# Side-chain substitutions in a nanobody against a DUF1828 domain-containing protein

The surface covered by the nanobody combined helices, strands and loops of a DUF1828 domain-containing protein, with exposed hydrophobic side chains lying among acidic ones. All structures and binding effects described here were predicted by computer, and none was measured in an experiment.

Target sequence: MNFSKATITGMNGKQFTEYLTPFKDDVGDNVTFVYDTDIKAYTDDAYCMFELTNAGISDDYQHRIMQKVADKYGCKFSDDELLSNESTALLQAMLAVYAWIKLKEME

Starting nanobody: QVQLQESGGGLVQPGGSLRLSCAASGSLFEYRYNGWYRQPPGKQREWVATIFYSGNPLYADSVKGRFAISRDNAKNTVYLQMNDLKPEDTAVYYCNAKSRSDDSWGQGTQVTVSS

The two are predicted to dock like this:
């Protein structure tokens, strides 16, 4: 699966490769992730933790959710980021978090 | 722990622009994202915009196309450019820096949009 990509510049002038996927949720957010050249891994850039925070989930519960999702999909959860050498594994993990938030909103 | 100080607020007419600044007293390198929140009179604080470590921005629907978040890494400063301001944008605006171990907030700057 090929995603659109671009080089972007972040903190300290550090460059990332941004991947834009065709997946969206019902609220219109495009799913994106980045490749971090320093750690040589794909990452969600802490976007999932931000979405959980914005959904009002407590910090401890956020960490438990993220660790469980990371374990389920073979990703690492470190420093508020999901990480993987496999972009498809990362994407599956991210989509699982978004789906959980959406289901929580329907309760 | 980083200390955050907002500036650039004030009184502006509808349709006007303001640029808010959030100066950090220390390094922002350990923070995963920086954000702007606002508290309108008599209402709960609400999210406005976030800039992530990679430089990607995200915006609340109510401000998309009108507001732009940016960051000057050399100055440890986060900005919020607010264009086409409306009376409903009246609020105290707060800057935020978030990491696993720290959730730092500024003291706020008042923005008033009024004829």
């Amino acid at each position: 699966m090929n995603f659109s990509k671009a080089t972007i510049t972040g903190m300290n002038g550090k460059q990332f490769t941004e991947y834009l996927t065709p997946f969206k949720d019902d609220v219109g957010d495009n799913v994106t992730f980045v490749y971090d050249t320093d750690i040589k891994a794909y990452t969600d850039d802490a976007y999932c933790m931000f979405e959980l925070t914005n959904a009002g989930i407590s910090d401890d519960y956020q960490h438990r959710i993220m660790q469980k999702v990371a374990d389920k999909y073979g990703c690492k959860f470190s420093d508020d980021e999901l990480l993987s050498n496999e972009s498809t594994a990362l994407l599956q993990a991210m989509l699982a978090v978004y789906a959980w938030i959406k289901l929580k909103e329907m309760e | 722990q980083v200390q955050l100080q907002e500036s650039g607020g004030g009184l502006v007419q509808p349709g006007g622009s303001l640029r808010l600044s959030c100066a950090a007293s220390g390094s922002l390198f350990e923070y995963r994202y920086n954000g702007w929140y606002r508290q309108p009179p008599g209402k709960q604080r609400e999210w406005v915009a976030t800039i992530f470590y990679s430089g990607n921005p995200l915006y609340a629907d109510s401000v998309k196309g009108r507001f732009a978040i940016s960051r000057d890494n050399a100055k440890n400063t986060v900005y919020l450019q607010m264009n086409d301001l409306k009376p409903e944008d009246t609020a105290v605006y707060y800057c935020n820096a978030k990491s696993r171990s720290d959730d730092s907030w500024g003291q706020g700057t008042q923005v008033t949009v009024s004829s």

Residues were numbered sequentially along each chain, not by an antibody scheme. Each trial made one substitution in the baseline, the best design up to that point.

## The loops facing Met11 and Asp80

With lysine in place of the binder's Arg100, in CDR3, predicted affinity was essentially unchanged. Lysine gave up the hydrogen bond and packing with the target's His63, but kept a backbone hydrogen bond to Asp80 and packed against that residue. The His63 contact therefore seemed dispensable. The starting design remained the baseline.

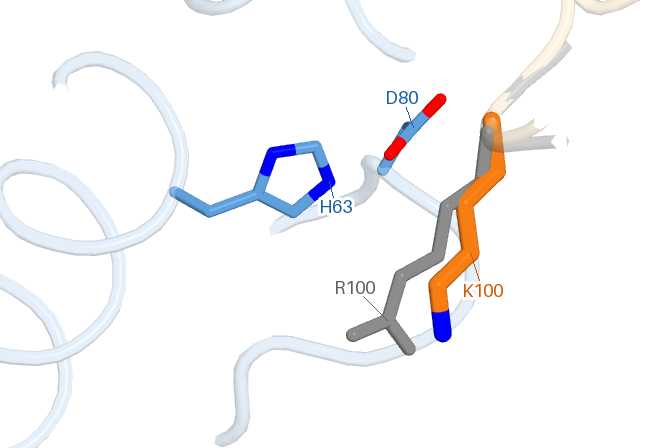
Lysine (orange) in place of Arg100 (gray), with the target's His63 and Asp80 (blue). In every panel, a dashed line is a polar contact in that particular model; a bond that most other predictions lack is treated as absent in the text.

Glutamine in place of Tyr53, in CDR2, lowered predicted affinity. Both residues packed on the target's Met11 and made a backbone-to-backbone hydrogen bond with it, but only tyrosine also lay against Phe16. Losing that aromatic contact was the likely cost.

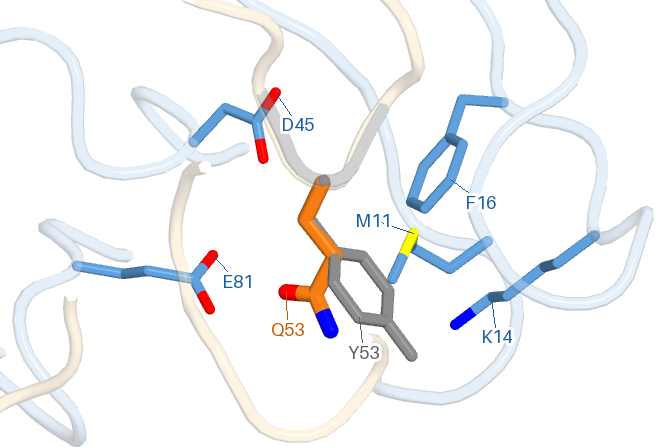
Glutamine in place of Tyr53, with the target's Met11, Lys14 and Phe16.

Computed binding went down sharply with tyrosine in place of Gly55, in CDR2. Glycine had only grazed the target's Thr9 and Gly10, and the variant could not be placed reliably on the target. The loop may have lacked room for a ring or needed glycine's backbone freedom.

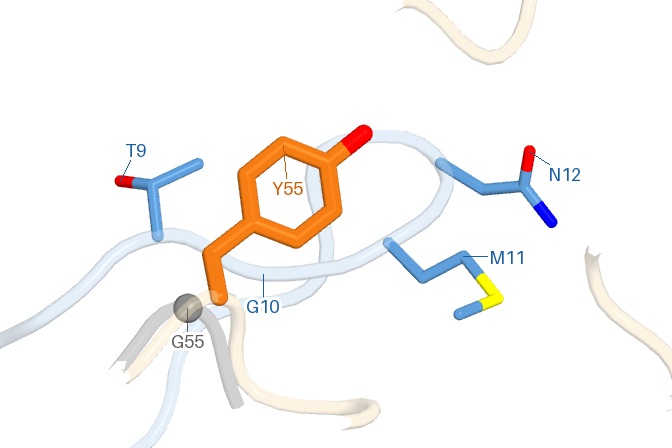
Tyrosine in place of Gly55, with the target's Thr9, Gly10 and Met11.

A design with threonine in place of Arg32, in CDR1, ranked lower. Arginine had packed against the target's Glu81 and formed a salt bridge with it. The short, neutral threonine packed on Ala46 and hydrogen-bonded to Asp80, which apparently did not make up for the lost charge pairing.

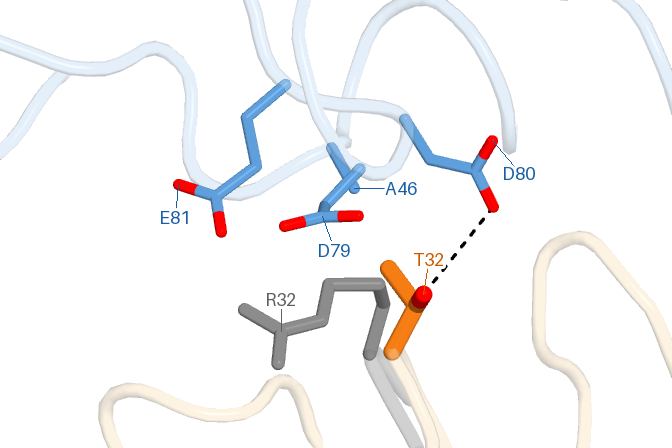
Threonine in place of Arg32, with the target's Ala46, Asp80 and Glu81.

## Around the target's Phe50

Histidine in place of the binder's Phe52, in CDR2, caused a large fall in predicted affinity. Phenylalanine had rested on the target's Tyr47 and Phe50, whereas the variant had no dependable binding mode. A smaller, more polar ring probably suited this aromatic patch poorly.

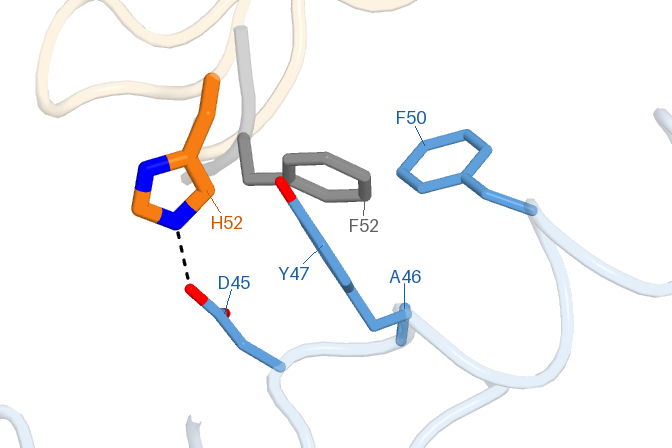
Histidine in place of Phe52, with the target's Tyr47 and Phe50.

Predicted affinity decreased with lysine in place of Tyr33, in CDR1. Tyrosine had packed on the target's Phe50, while lysine formed salt bridges with Asp45 and Glu81, and the nanobody sat differently on the target. The new charge pairs did not appear to compensate for the original packing.

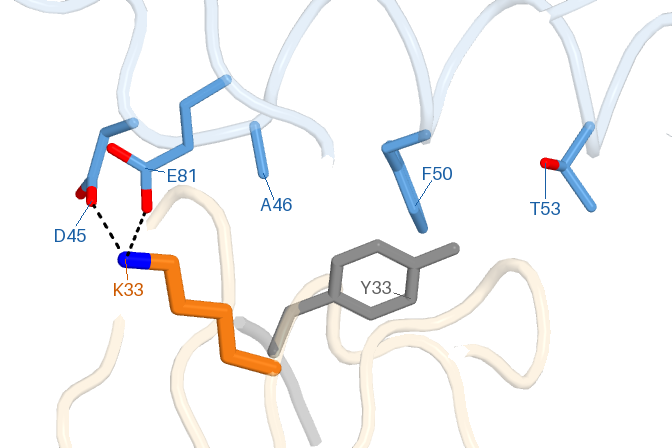
Lysine in place of Tyr33, with the target's Asp45, Phe50 and Glu81.

Tyrosine in place of Thr50, in CDR2, ranked far lower. The compact threonine had fitted against the target's Phe50, and no trustworthy complex emerged with tyrosine. Crowding was a plausible cause, since several other binder side chains already met that ring.

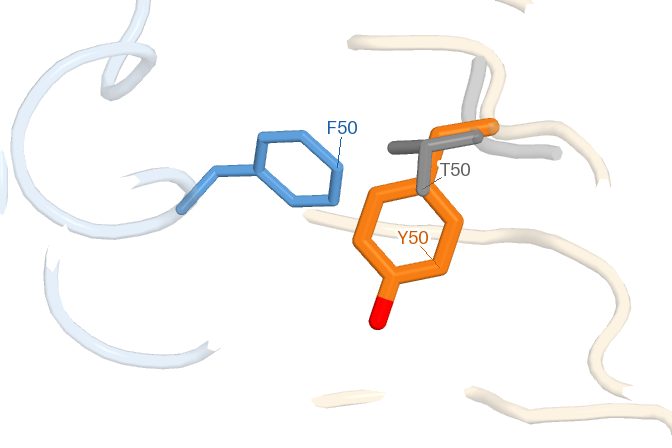
Tyrosine in place of Thr50, with the target's Phe50.

## Polar positions across the CDRs

With threonine in place of Ser54, in CDR2, computed binding went down. Threonine kept serine's packing on the target's Phe16 and its side-chain hydrogen bond to Asp45, but the backbone hydrogen bond to Asp45 disappeared. The extra methyl group may have disturbed a close fit, despite new packing on Asp45 and between the binder's Arg100 and the target's Asp79.

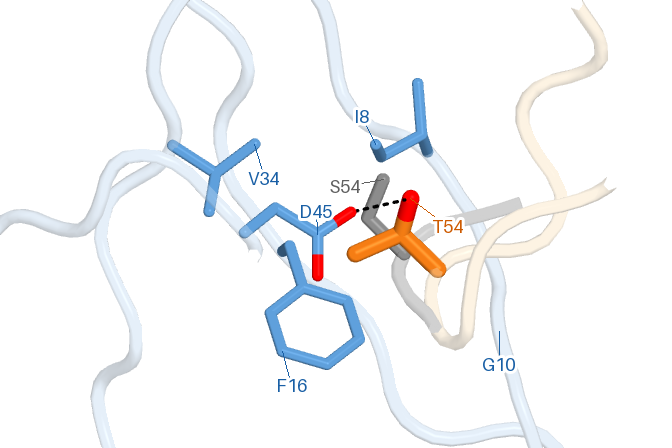
Threonine in place of Ser54, with the target's Phe16 and Asp45.

Asparagine in place of Lys98, in CDR3, decreased predicted affinity greatly. The salt bridge to the target's Asp59 was lost, and asparagine scarcely reached Thr53. The binder's Arg32 also switched its salt bridge from the target's Glu81 to Asp80. A long, positive side chain seemed important on this acidic surface.

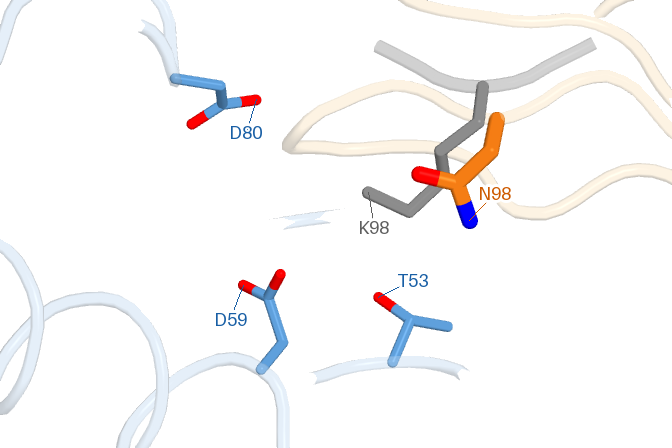
Asparagine in place of Lys98, with the target's Thr53, Asp59 and Asp80.

Predicted affinity fell steeply with glutamine in place of Tyr33. Glutamine still packed on the target's Phe50, although the binder's Arg32 stopped packing on Glu81. These small contact changes did not explain so large a fall, but an amide may be a poor stand-in for an aromatic ring.

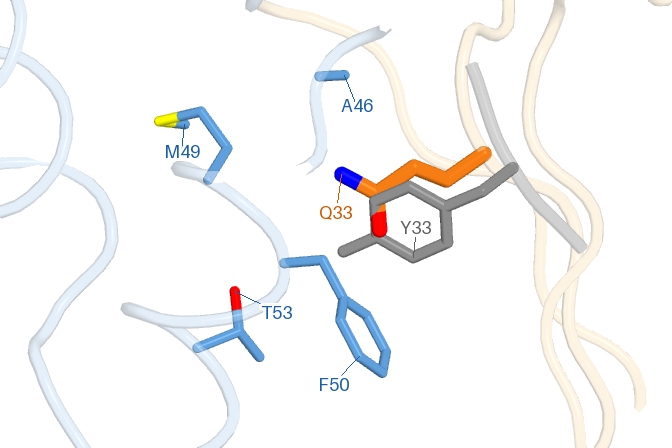
Glutamine in place of Tyr33, with the target's Phe50 and Thr53.

With arginine in place of Asn56, in CDR2, predicted affinity rose sharply. Asparagine had hydrogen-bonded to the target's Glu18. Arginine packed along Glu18, Thr32 and Tyr47 and hydrogen-bonded to both the backbone and the side chain of Thr32. Its reach, and its positive charge among acidic residues, probably accounted for the gain. This design became the baseline.

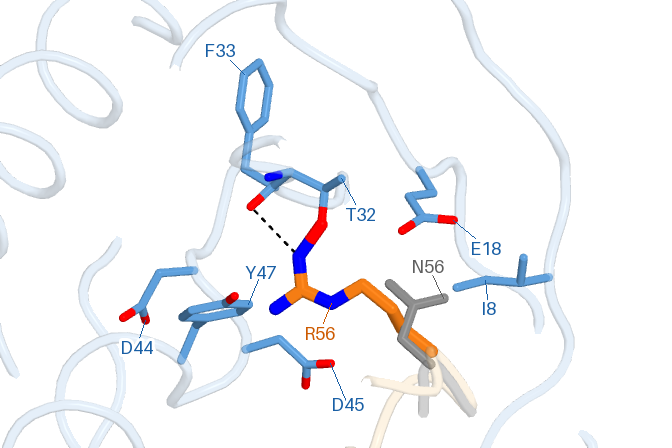
Arginine in place of Asn56, with the target's Glu18, Thr32 and Tyr47.

## The aromatic side chains of CDR1 and CDR2

Isoleucine in place of Phe29, in CDR1, left computed binding about level. Both side chains packed on the target's Met11 and Asn12, suggesting that hydrophobic bulk served here with or without a ring. The substitution was not carried forward.

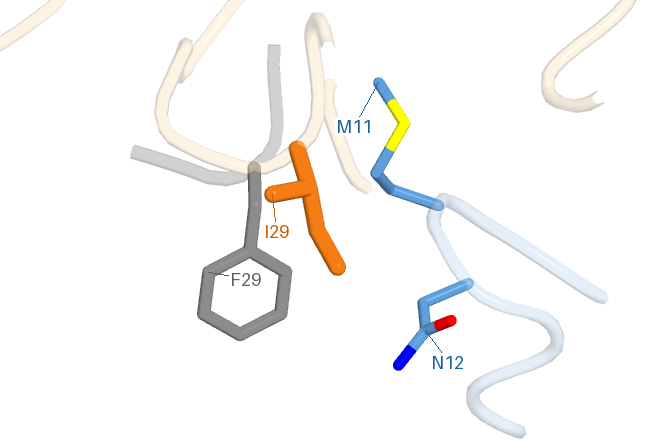
Isoleucine in place of Phe29, with the target's Met11 and Asn12.

The design with phenylalanine in place of Tyr33 ranked lower. In the current baseline, tyrosine both packed on the target's Phe50 and hydrogen-bonded to Thr53, and phenylalanine kept only the packing. The binder's Trp47 and Leu58 also lost contact with the target's Asn54 and Asp29, respectively. The hydroxyl thus appeared to contribute alongside the ring.

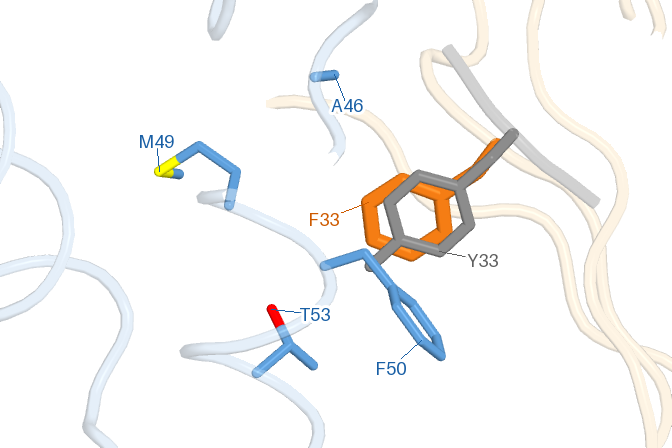
Phenylalanine in place of Tyr33, with the target's Phe50 and Thr53.

Isoleucine in place of Phe52 brought a large decrease in predicted affinity. It packed on the target's Asp45 and no longer on Tyr47 or Phe50. The binder's Phe29, Arg56 and Leu58 also lost packing, while Arg32, Tyr33 and Arg100 gained polar contacts. Hydrophobicity without a flat ring seemed insufficient here.

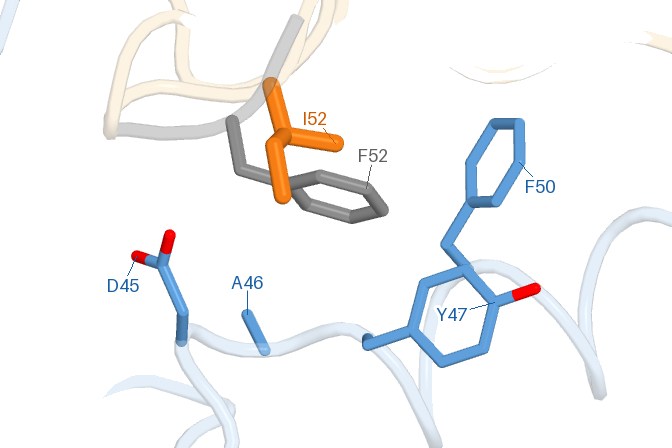
Isoleucine in place of Phe52, with the target's Asp45, Tyr47 and Phe50.

Computed binding went far down with asparagine in place of Tyr33. The short side chain hardly met the target's Phe50 and made no hydrogen bond to Thr53. Packing by the binder's Trp47 and Leu58 diminished, and Lys98 lost its salt bridge to the target's Asp59, suggesting that tyrosine helped seat its neighbors.

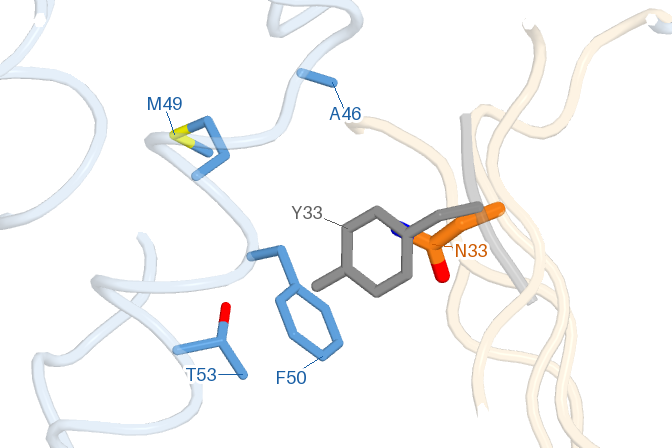
Asparagine in place of Tyr33, with the target's Phe50 and Thr53.

## Along CDR2 and CDR3

Predicted affinity increased with lysine in place of Leu58, in CDR2. Leucine had packed on the target's Asp29, Tyr47 and Phe50. Lysine still lay against Phe50 and formed salt bridges with Asp25, Asp29 and Glu51, so it probably suited this border between aromatic and acidic residues better. The binder's Arg56 also traded packing on the target's Thr32 for a hydrogen bond to Tyr47. This design became the baseline.

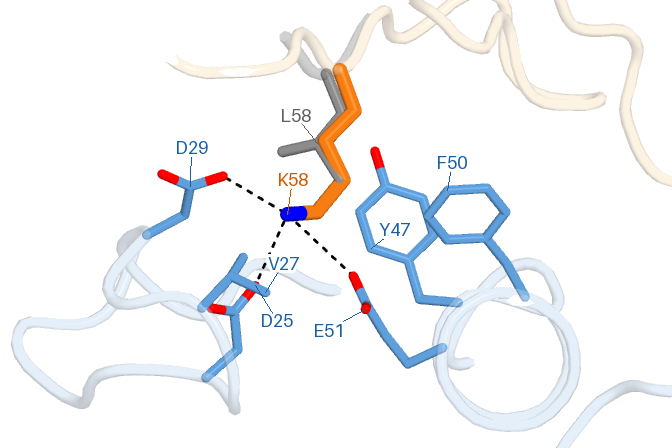
Lysine in place of Leu58, with the target's Asp25, Asp29, Phe50 and Glu51.

Tyrosine in place of Ser101, in CDR3, made no appreciable difference to predicted affinity. Neither residue touched the target consistently, and the baseline kept serine.

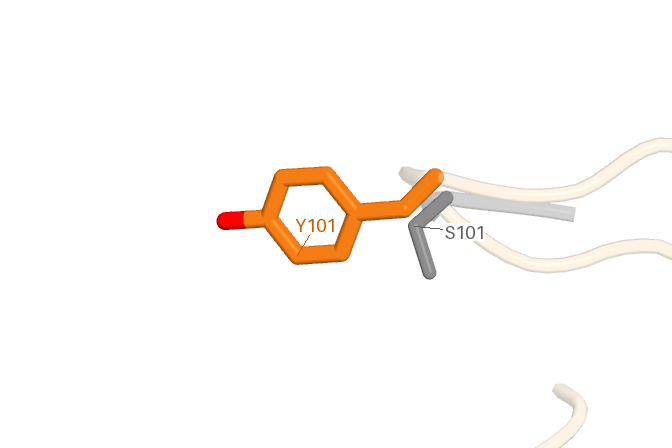
Tyrosine in place of Ser101, with no target residue near enough to be drawn.

With tryptophan in place of Phe52, predicted affinity fell. The larger ring retained packing on the target's Asp45, Tyr47 and Phe50 and hydrogen-bonded to the Asp45 backbone, but no longer packed on Ala46. The binder's Arg32 and Arg56 gained polar contacts, yet Arg56 and Lys58 lost their salt bridges to the target's Glu18 and Asp29, respectively. The added bulk may have displaced these neighbors.

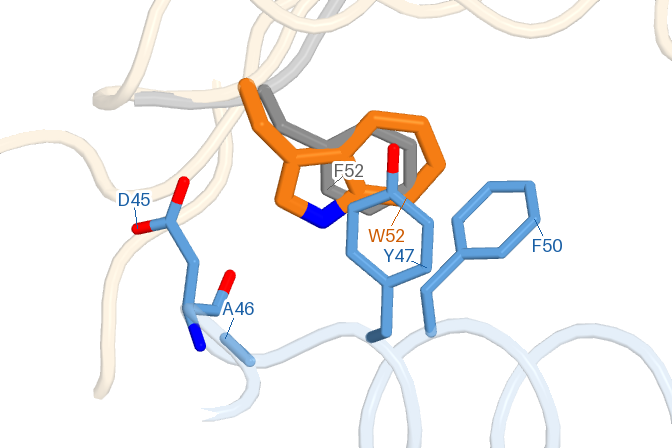
Tryptophan in place of Phe52, with the target's Asp45, Ala46, Tyr47 and Phe50.

## The interface as a whole

The best design carried arginine in place of Asn56 and lysine in place of Leu58. It ranked far higher than the starting nanobody, and its interface was predicted with confidence.

Final nanobody: QVQLQESGGGLVQPGGSLRLSCAASGSLFEYRYNGWYRQPPGKQREWVATIFYSGRPKYADSVKGRFAISRDNAKNTVYLQMNDLKPEDTAVYYCNAKSRSDDSWGQGTQVTVSS

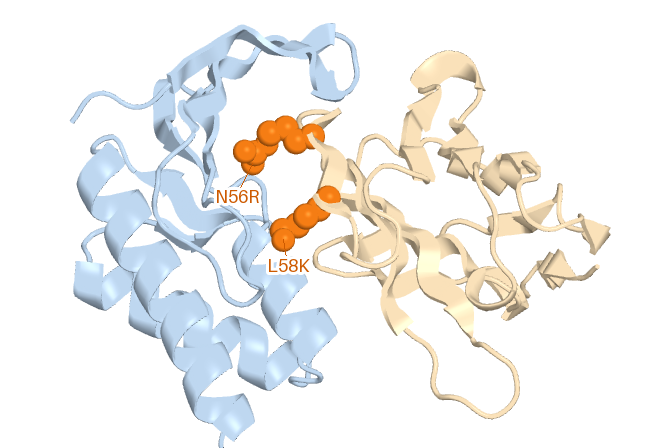
The final complex, with the target in pale blue, the binder in pale orange and the side chains that differ from the start as orange spheres.

The predictions favored an aromatic core of closely matched size. The binder's Phe52 suited the target's Tyr47 and Phe50 better than histidine, isoleucine or tryptophan. The binder's Tyr33 supplied a ring for Phe50 and a hydroxyl for Thr53, and Tyr53 covered the target's Met11 and Phe16.

Around this core, they favored long, positive binder side chains within reach of target acids. In the final model, Arg56 paired with Glu18 and Asp45, Lys58 with Asp25, Asp29 and Glu51, Arg32 with Glu81, and Lys98 with Asp80 rather than its earlier partner, Asp59.

Binder positions 29, 100 and 101 tolerated the substitutions tried. The predictions argued against adding bulk at the binder's Thr50, Ser54 or Gly55, removing the charge of Arg32 or Lys98, and trading a core aromatic ring for a polar or charged side chain.